Designing a nanobody against a digenean UPF0506 protein

The starting design was a 117-residue nanobody seated against a largely looped surface of its target, a UPF0506 domain-containing protein from Digenea, possibly represented by a single domain.

Target sequence: MQFTQTTSIFTALLMLLVVSNTERCGQLGEKCSRFYKDQLPCCWPNKCQQVDEYTGKCVTCIKTDEFCVDSSECCSKSCHLYLCT

Starting nanobody: QVQLQESGGGLVQPGGSLRLSCAASGSTVRSNDVGWYRQAPGKQREPVAISYINGIIAYAEPVKGRFTISRDNAQNKVYLQMNSLKPEDTAVYYCWLRDLRLRTSSWGQGTQVTVSS

The predicted pose of the binder on its target:
């Protein structure tokens, strides 16, 4: 979002707060987490594919044999026993 | 190359117990998802128990409360304790490992479990 040339210090602070709120999610390929106190979700519609105990990587869909909690996360649209099938 | 070797299968009476063991090499149990699948004659291979690196453990409904998966990270092994065995549990049991760095699944050669009077 771009602001006009009449920006004051208070208006600039408001824009920083808005940008901060919209930057809470990870972009495709970036780090994510869903099982830690300070979760870091992927920006919709990307999904968090698990990498290790605490962290994941944002992907377009979760591949077969990867951890899932919902069928919509899987490229196959099928999640069984927490596994994309 | 990931290699998985199962042991501990055999013939057991209904109600009996067996402990399956899986030795892994070429990858680490500590860093990956591990589990057990089984295949009965004429059926597709199906997951039985999976221990995810994130701490979640999932069991197939027919085995809940009877089977327990565990890890030995120091010896790089996975176990399946099978109690209260039923004839329906008769199958070849396969150790499974998902290498999260390589994004590949590996299978052992399998160990036969037969539950019969």

Numbering runs sequentially along each chain, without an antibody scheme. The nanobody's CDR2 loop covered a hydrophobic patch formed by the target's Phe35, Phe67, Leu81, Tyr82 and Leu83, while CDR3 met the target's acidic Asp65 and Glu66. All structures and changes in binding described here were predicted, and none was measured. Each candidate was made from, and compared with, the baseline, the best design up to that point.

The first candidate changed the binder's Tyr59 to Thr and was far inferior by the score. This CDR2 tyrosine had only grazed target Leu81, yet without it the complex could not be modelled reliably. So faint a contact did not explain the loss; the ring may have supported the nanobody's own structure.

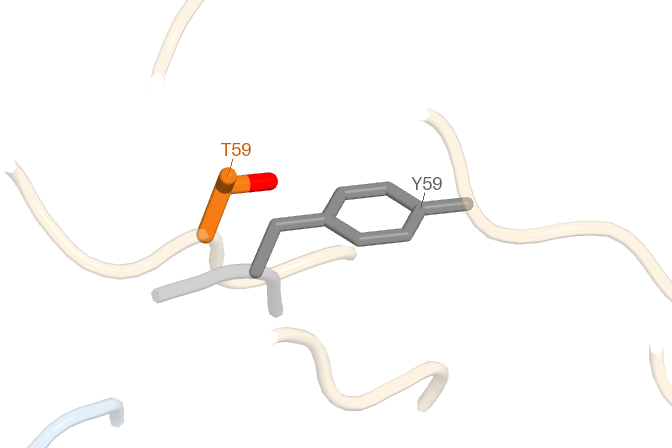
Tyr59 to Thr, with the old side chain gray, the new one orange, and no target residue (blue in other close-ups) near enough to draw. Each close-up shows one of several predicted models, with close polar atoms joined by dashes; a bond that most other predictions lack is treated as absent in the text.

Changing Arg103 to His in CDR3 gave a superior score, and this candidate became the baseline. The arginine had touched target Gln49, hydrogen-bonded to the Gln50 backbone and formed a salt bridge with Glu66. Histidine instead rested against Lys63 and hydrogen-bonded to Glu66. The binder's Arg98 gained a hydrogen bond to the Thr64 backbone and its Ile50 reached Leu83, though its Ile56 left Phe35. A compact, largely neutral ring may have suited a site bordered by both charges.

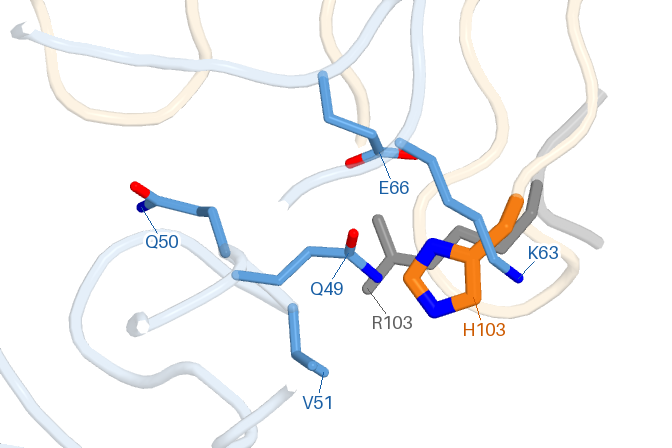
Arg103 to His beside target Gln49, Gln50, Lys63 and Glu66.

Tyr52 to Arg, together with Arg98 to Gly, was far inferior by the score and left the binding mode uncertain. Tyr52 had lain against target Phe67, Tyr82 and Leu83 and hydrogen-bonded to the backbone from Leu81 to Leu83, while Arg98 had formed a salt bridge with Glu66. Either putting charge into a hydrophobic patch or removing that bridge could have been responsible.

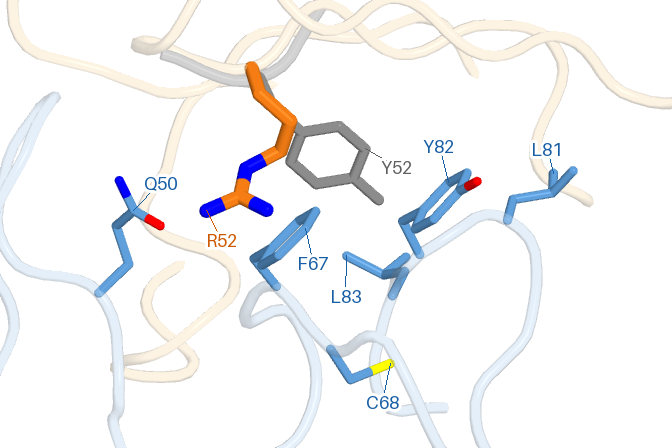
Tyr52 to Arg, overlaid on the earlier pose, near target Phe67, Leu81, Tyr82 and Leu83.

With Tyr52 to His, the score was essentially unchanged, and the baseline stood. The smaller ring still touched target Phe67, Tyr82 and Leu83 but made none of tyrosine's backbone hydrogen bonds, suggesting that covering the patch mattered more than those bonds.

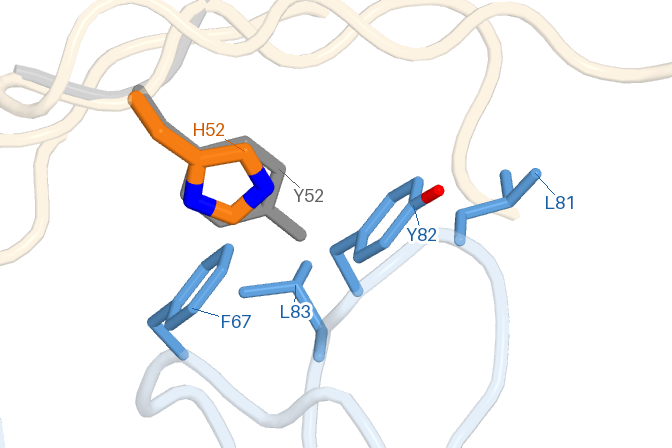
Tyr52 to His among target Phe67, Leu81, Tyr82 and Leu83.

A candidate combining Tyr59 to Leu with Trp96 to Tyr was far inferior by the score. No dependable placement emerged. Besides removing the ring at 59, it shrank the CDR3 tryptophan that had leaned on target Leu83, and the two effects could not be separated.

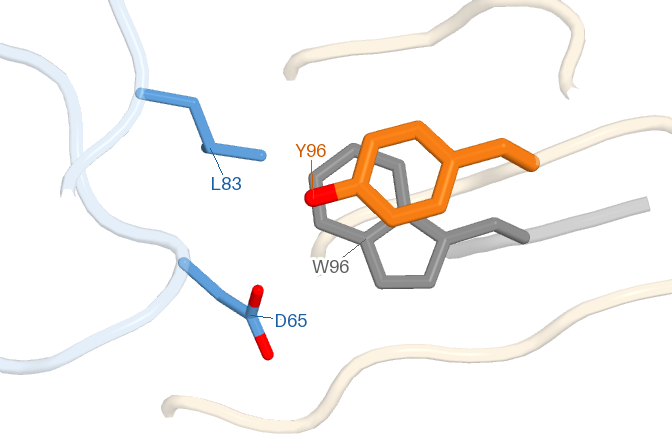
Trp96 to Tyr beside target Asp65 and Leu83.

Ile53 to Asp with Leu100 to Asn also proved far inferior by the score. The binder's Ile53 had contacted target Asp52 and Glu53, and its Leu100 had contacted Val51. The nanobody now adopted another pose, in which Asp53 formed a salt bridge with target Lys31 and Asn100 brushed the same lysine. Repulsion from the acidic loop, or loss of a nonpolar contact, may have displaced it.

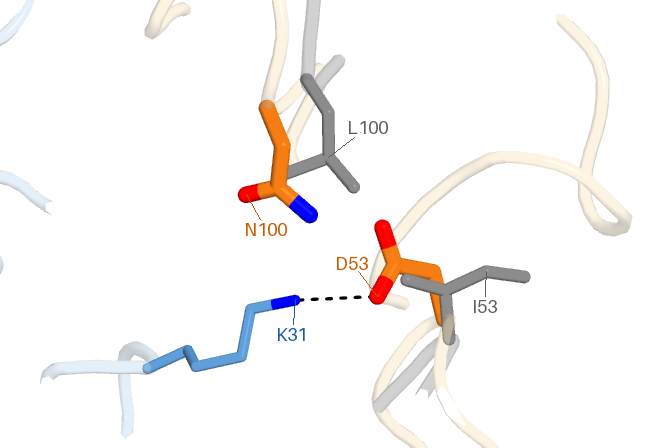
Ile53 to Asp and Leu100 to Asn near target Lys31, with the old binder overlaid on the new pose.

The score was far inferior when Leu100 to Ile accompanied His103 to Asn, and the model found no convincing arrangement. Isoleucine branches closer to the backbone than leucine and might have fitted target Val51 less well. Asparagine, for its part, might not have reproduced histidine's contacts with Lys63 and Glu66.

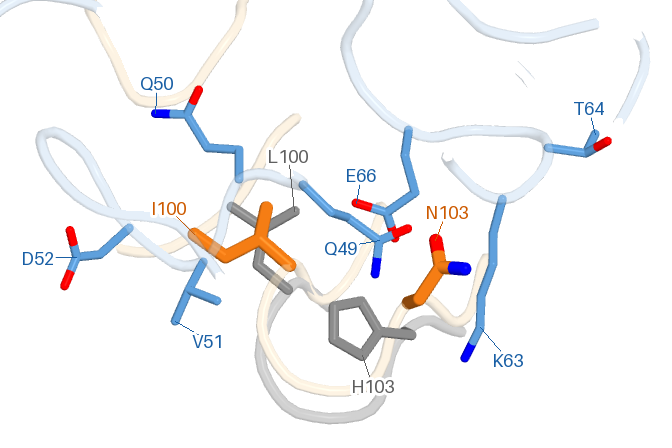
Leu100 to Ile and His103 to Asn, overlaid on the earlier pose, near target Val51, Lys63 and Glu66.

Pairing Tyr59 to Gly with Ser105 to Asn produced a far inferior score, with no trustworthy complex to inspect. Glycine removed the side chain at 59 entirely, while asparagine enlarged the CDR3 serine that had hydrogen-bonded to target Asp65. Either could have accounted for the result.

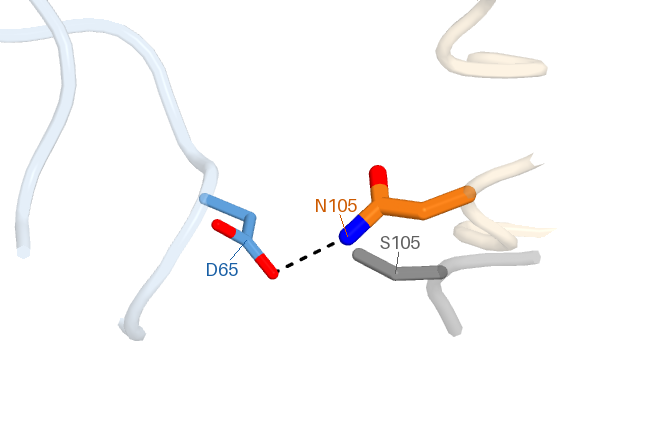
Ser105 to Asn beside target Asp65.

His103 to Glu plus Ser105 to Asp was far inferior by the score, and the nanobody's position became uncertain. The original side chains had hydrogen-bonded to target Glu66 and Asp65, respectively. Both replacements would have set negative charge against negative charge, a plausible cause.

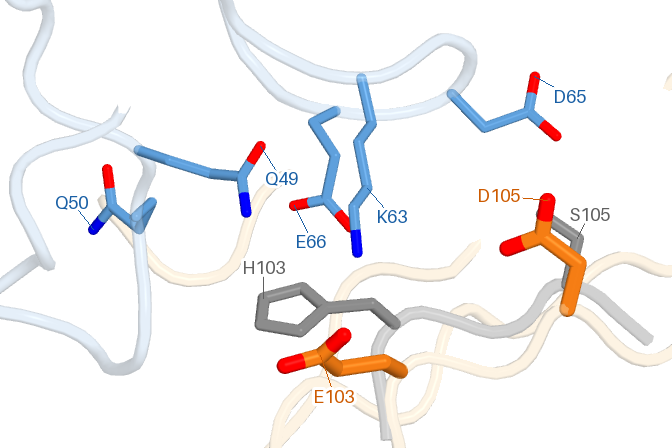
His103 to Glu and Ser105 to Asp, overlaid on the earlier pose, near target Lys63, Asp65 and Glu66.

In CDR1, Asp33 to Ile yielded a far inferior score. Aspartate had made no consistent contact with the target, whereas isoleucine reached Leu83, and the binder's Ala58 gained contact with Tyr82. However, the binder's Tyr52 lost its hydrogen bond to the Leu83 backbone, and its Arg98 lay less closely against Glu66. The added bulk may have disturbed its neighbors.

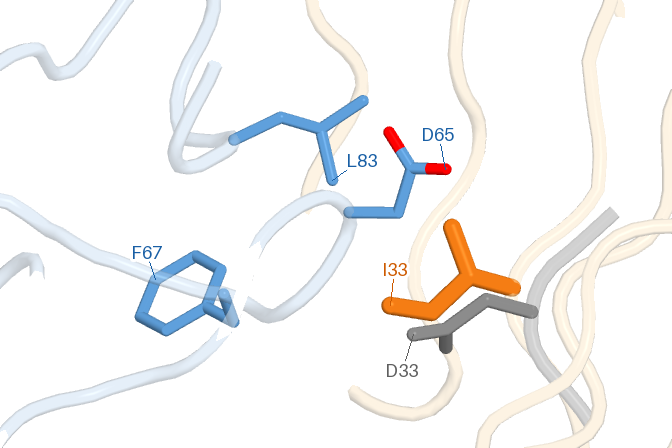
Asp33 to Ile near target Asp65, Phe67 and Leu83.

Leu102 to Arg left the score about level and was not kept. Neither side chain at this CDR3 position engaged the target consistently, which probably explained why such different chemistry was tolerated.

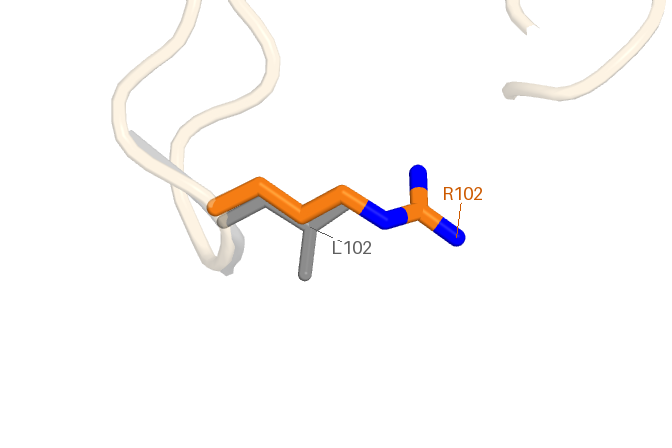
Leu102 to Arg, with no target residue close enough to draw.

Combining Leu100 to Ile with Ser105 to Asn made a candidate far inferior by the score, without a reliable binding mode. Both substitutions were chemically mild, but they altered the residues facing target Val51 and Asp65. Neither was tested alone, so the cause remained open.

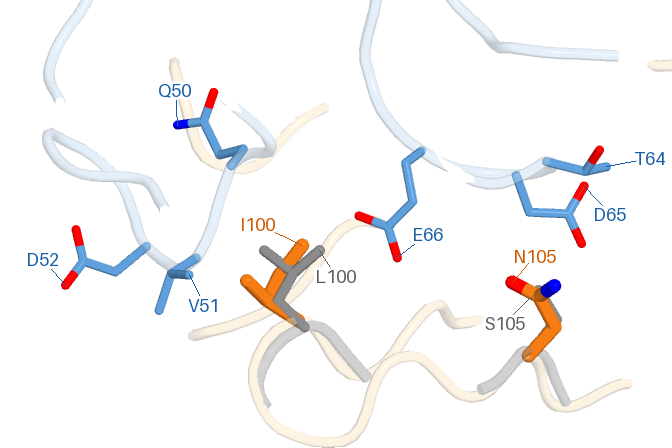
Leu100 to Ile and Ser105 to Asn, overlaid on the earlier pose, near target Val51 and Asp65.

Shortening Ile53 to Val made no appreciable difference to the score, and isoleucine stayed. Valine kept the contacts with target Asp52 and Glu53, so the extra carbon apparently contributed little.

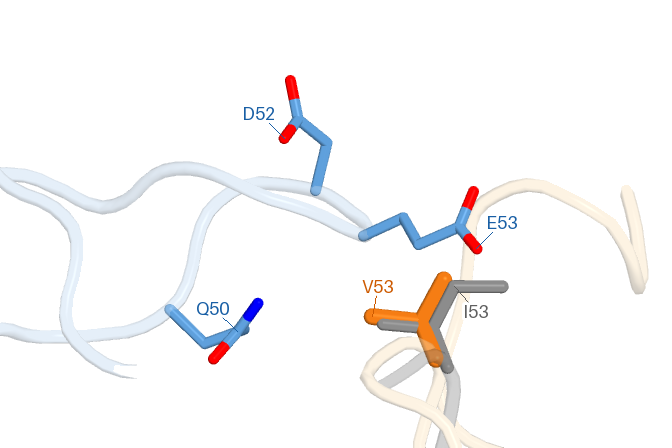
Ile53 to Val beside target Gln50, Asp52 and Glu53.

Trp96 to Arg with Leu100 to Pro was far inferior by the score, and no clear docking resulted. Arginine replaced a broad aromatic surface against target Leu83 with a charged chain, while proline removed the leucine at Val51 and constrained the CDR3 backbone. Either might have unsettled the loop.

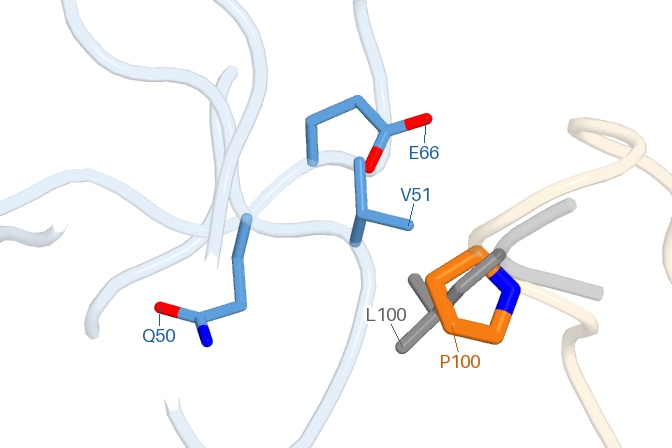
Leu100 to Pro near target Gln50, Val51 and Glu66.

On its own, Ser105 to Asp gave a far inferior score and no credible pose. Serine's hydroxyl had hydrogen-bonded to target Asp65, which a second carboxylate would be expected to repel. This substitution could therefore have sufficed for the earlier loss seen alongside His103 to Glu.

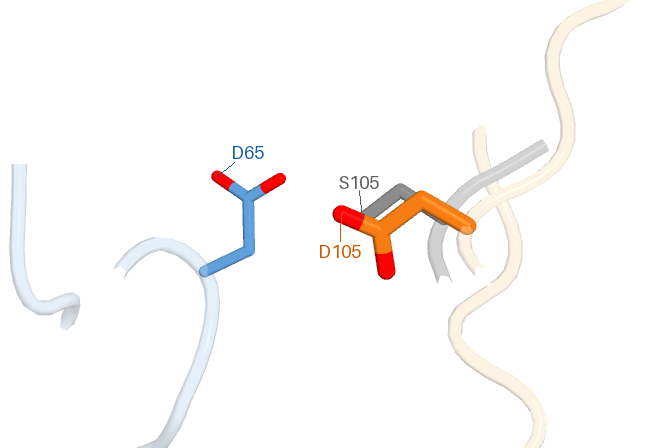
Ser105 to Asp, overlaid on the earlier pose, beside target Asp65.

Asp33 to Ile and Tyr52 to His, made together, were superior by the score and formed the new baseline. Ile33 touched target Glu66 as well as Leu83. His52 kept the contacts with Phe67, Tyr82 and Leu83 and hydrogen-bonded to the backbone of Leu81 and Tyr82. Separately, the first substitution had been very costly and the second neutral, so the gain depended on the pair. Perhaps the smaller ring left room for isoleucine around Leu83.

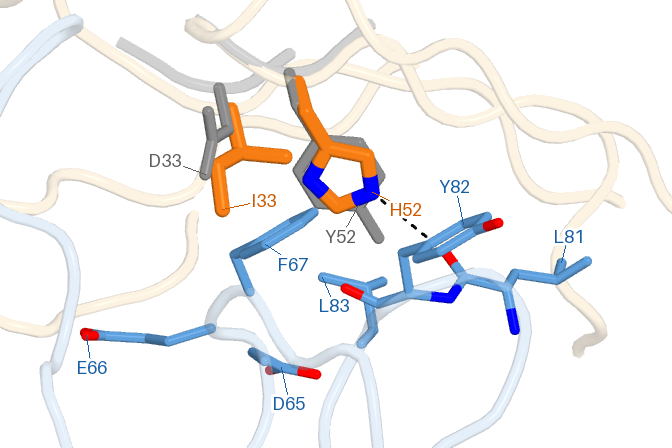
Asp33 to Ile and Tyr52 to His near target Glu66, Phe67, Leu81, Tyr82 and Leu83.

His52 to Ile with Ile53 to Asn was superior by the score, and both were carried forward. Ile52 stayed against target Phe67 and Tyr82, gave up Leu83 and histidine's hydrogen bonds, and used its own backbone to hydrogen-bond to Gln50. Asn53 lost isoleucine's contacts with Gln50 and Asp52 but stayed against Glu53 and hydrogen-bonded to its backbone. Elsewhere on the binder, Ile33 reached Gln50, Ala58 met Tyr82, and Ile56 took over Phe35 from Asn54. CDR2 seemed to have resettled, though neither substitution could be credited alone.

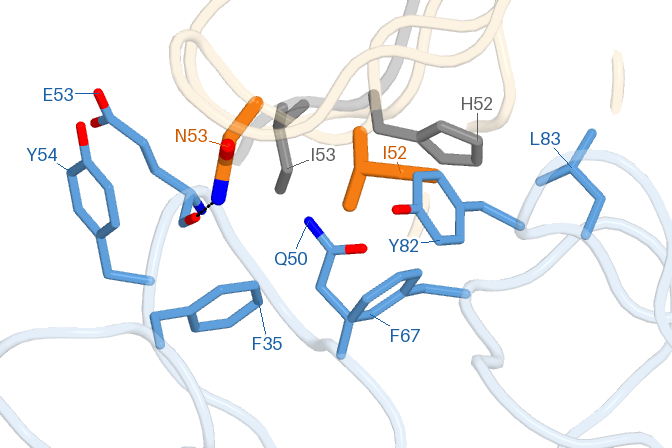
His52 to Ile and Ile53 to Asn near target Gln50, Glu53, Phe67 and Tyr82.

Enlarging Ile33 to Phe was inferior by the score. The ring kept target Glu66 and reached Phe67 but lost Gln50 and Leu83. Although the binder's Leu100 gained Asp52, the hydrogen bonds from Ile52 to Gln50 and from Asn53 to Glu53 disappeared, suggesting that the ring nudged CDR2 out of place.

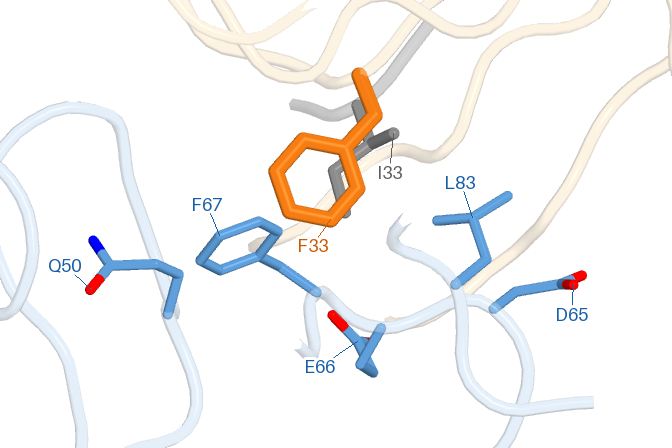
Ile33 to Phe near target Gln50, Glu66, Phe67 and Leu83.

The best design thus carried Asp33 to Ile, Tyr52 to Ile, Ile53 to Asn and Arg103 to His. It was far superior to the start by the score, and its interface was predicted with confidence.

Final nanobody: QVQLQESGGGLVQPGGSLRLSCAASGSTVRSNIVGWYRQAPGKQREPVAISINNGIIAYAEPVKGRFTISRDNAQNKVYLQMNSLKPEDTAVYYCWLRDLRLHTSSWGQGTQVTVSS

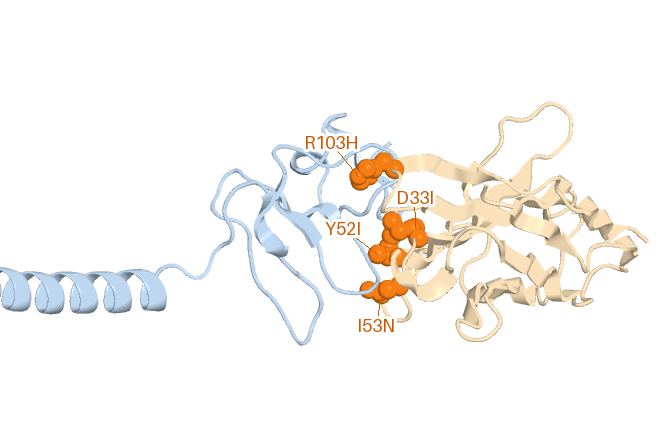
The final complex, with the target pale blue, the binder pale orange and the changed side chains as orange spheres.

The predictions favored nonpolar cover for the target's hydrophobic patch: binder Ile33, Ile50 and Trp96 at Leu83, Ile52 and Ile56 at Phe67 and Tyr82, and Pro47 and Ala58 at Leu81. Positions 33 and 52 were best chosen together, since isoleucine at 33 helped only once tyrosine at 52 had given way to something smaller. Along the target's polar side, the favored design offered hydrogen-bond donors and positive charge, with Asn53 at Glu53, Arg98 and His103 at Glu66, and a small Ser105 at Asp65, while Leu100 covered Val51.

The predictions argued against acidic residues facing the target's carboxylates, most clearly at binder position 105, and against phenylalanine at 33. They also favored retaining Tyr59 despite its slight contact and, more tentatively, Trp96, Arg98 and Leu100, which were only ever replaced alongside another residue.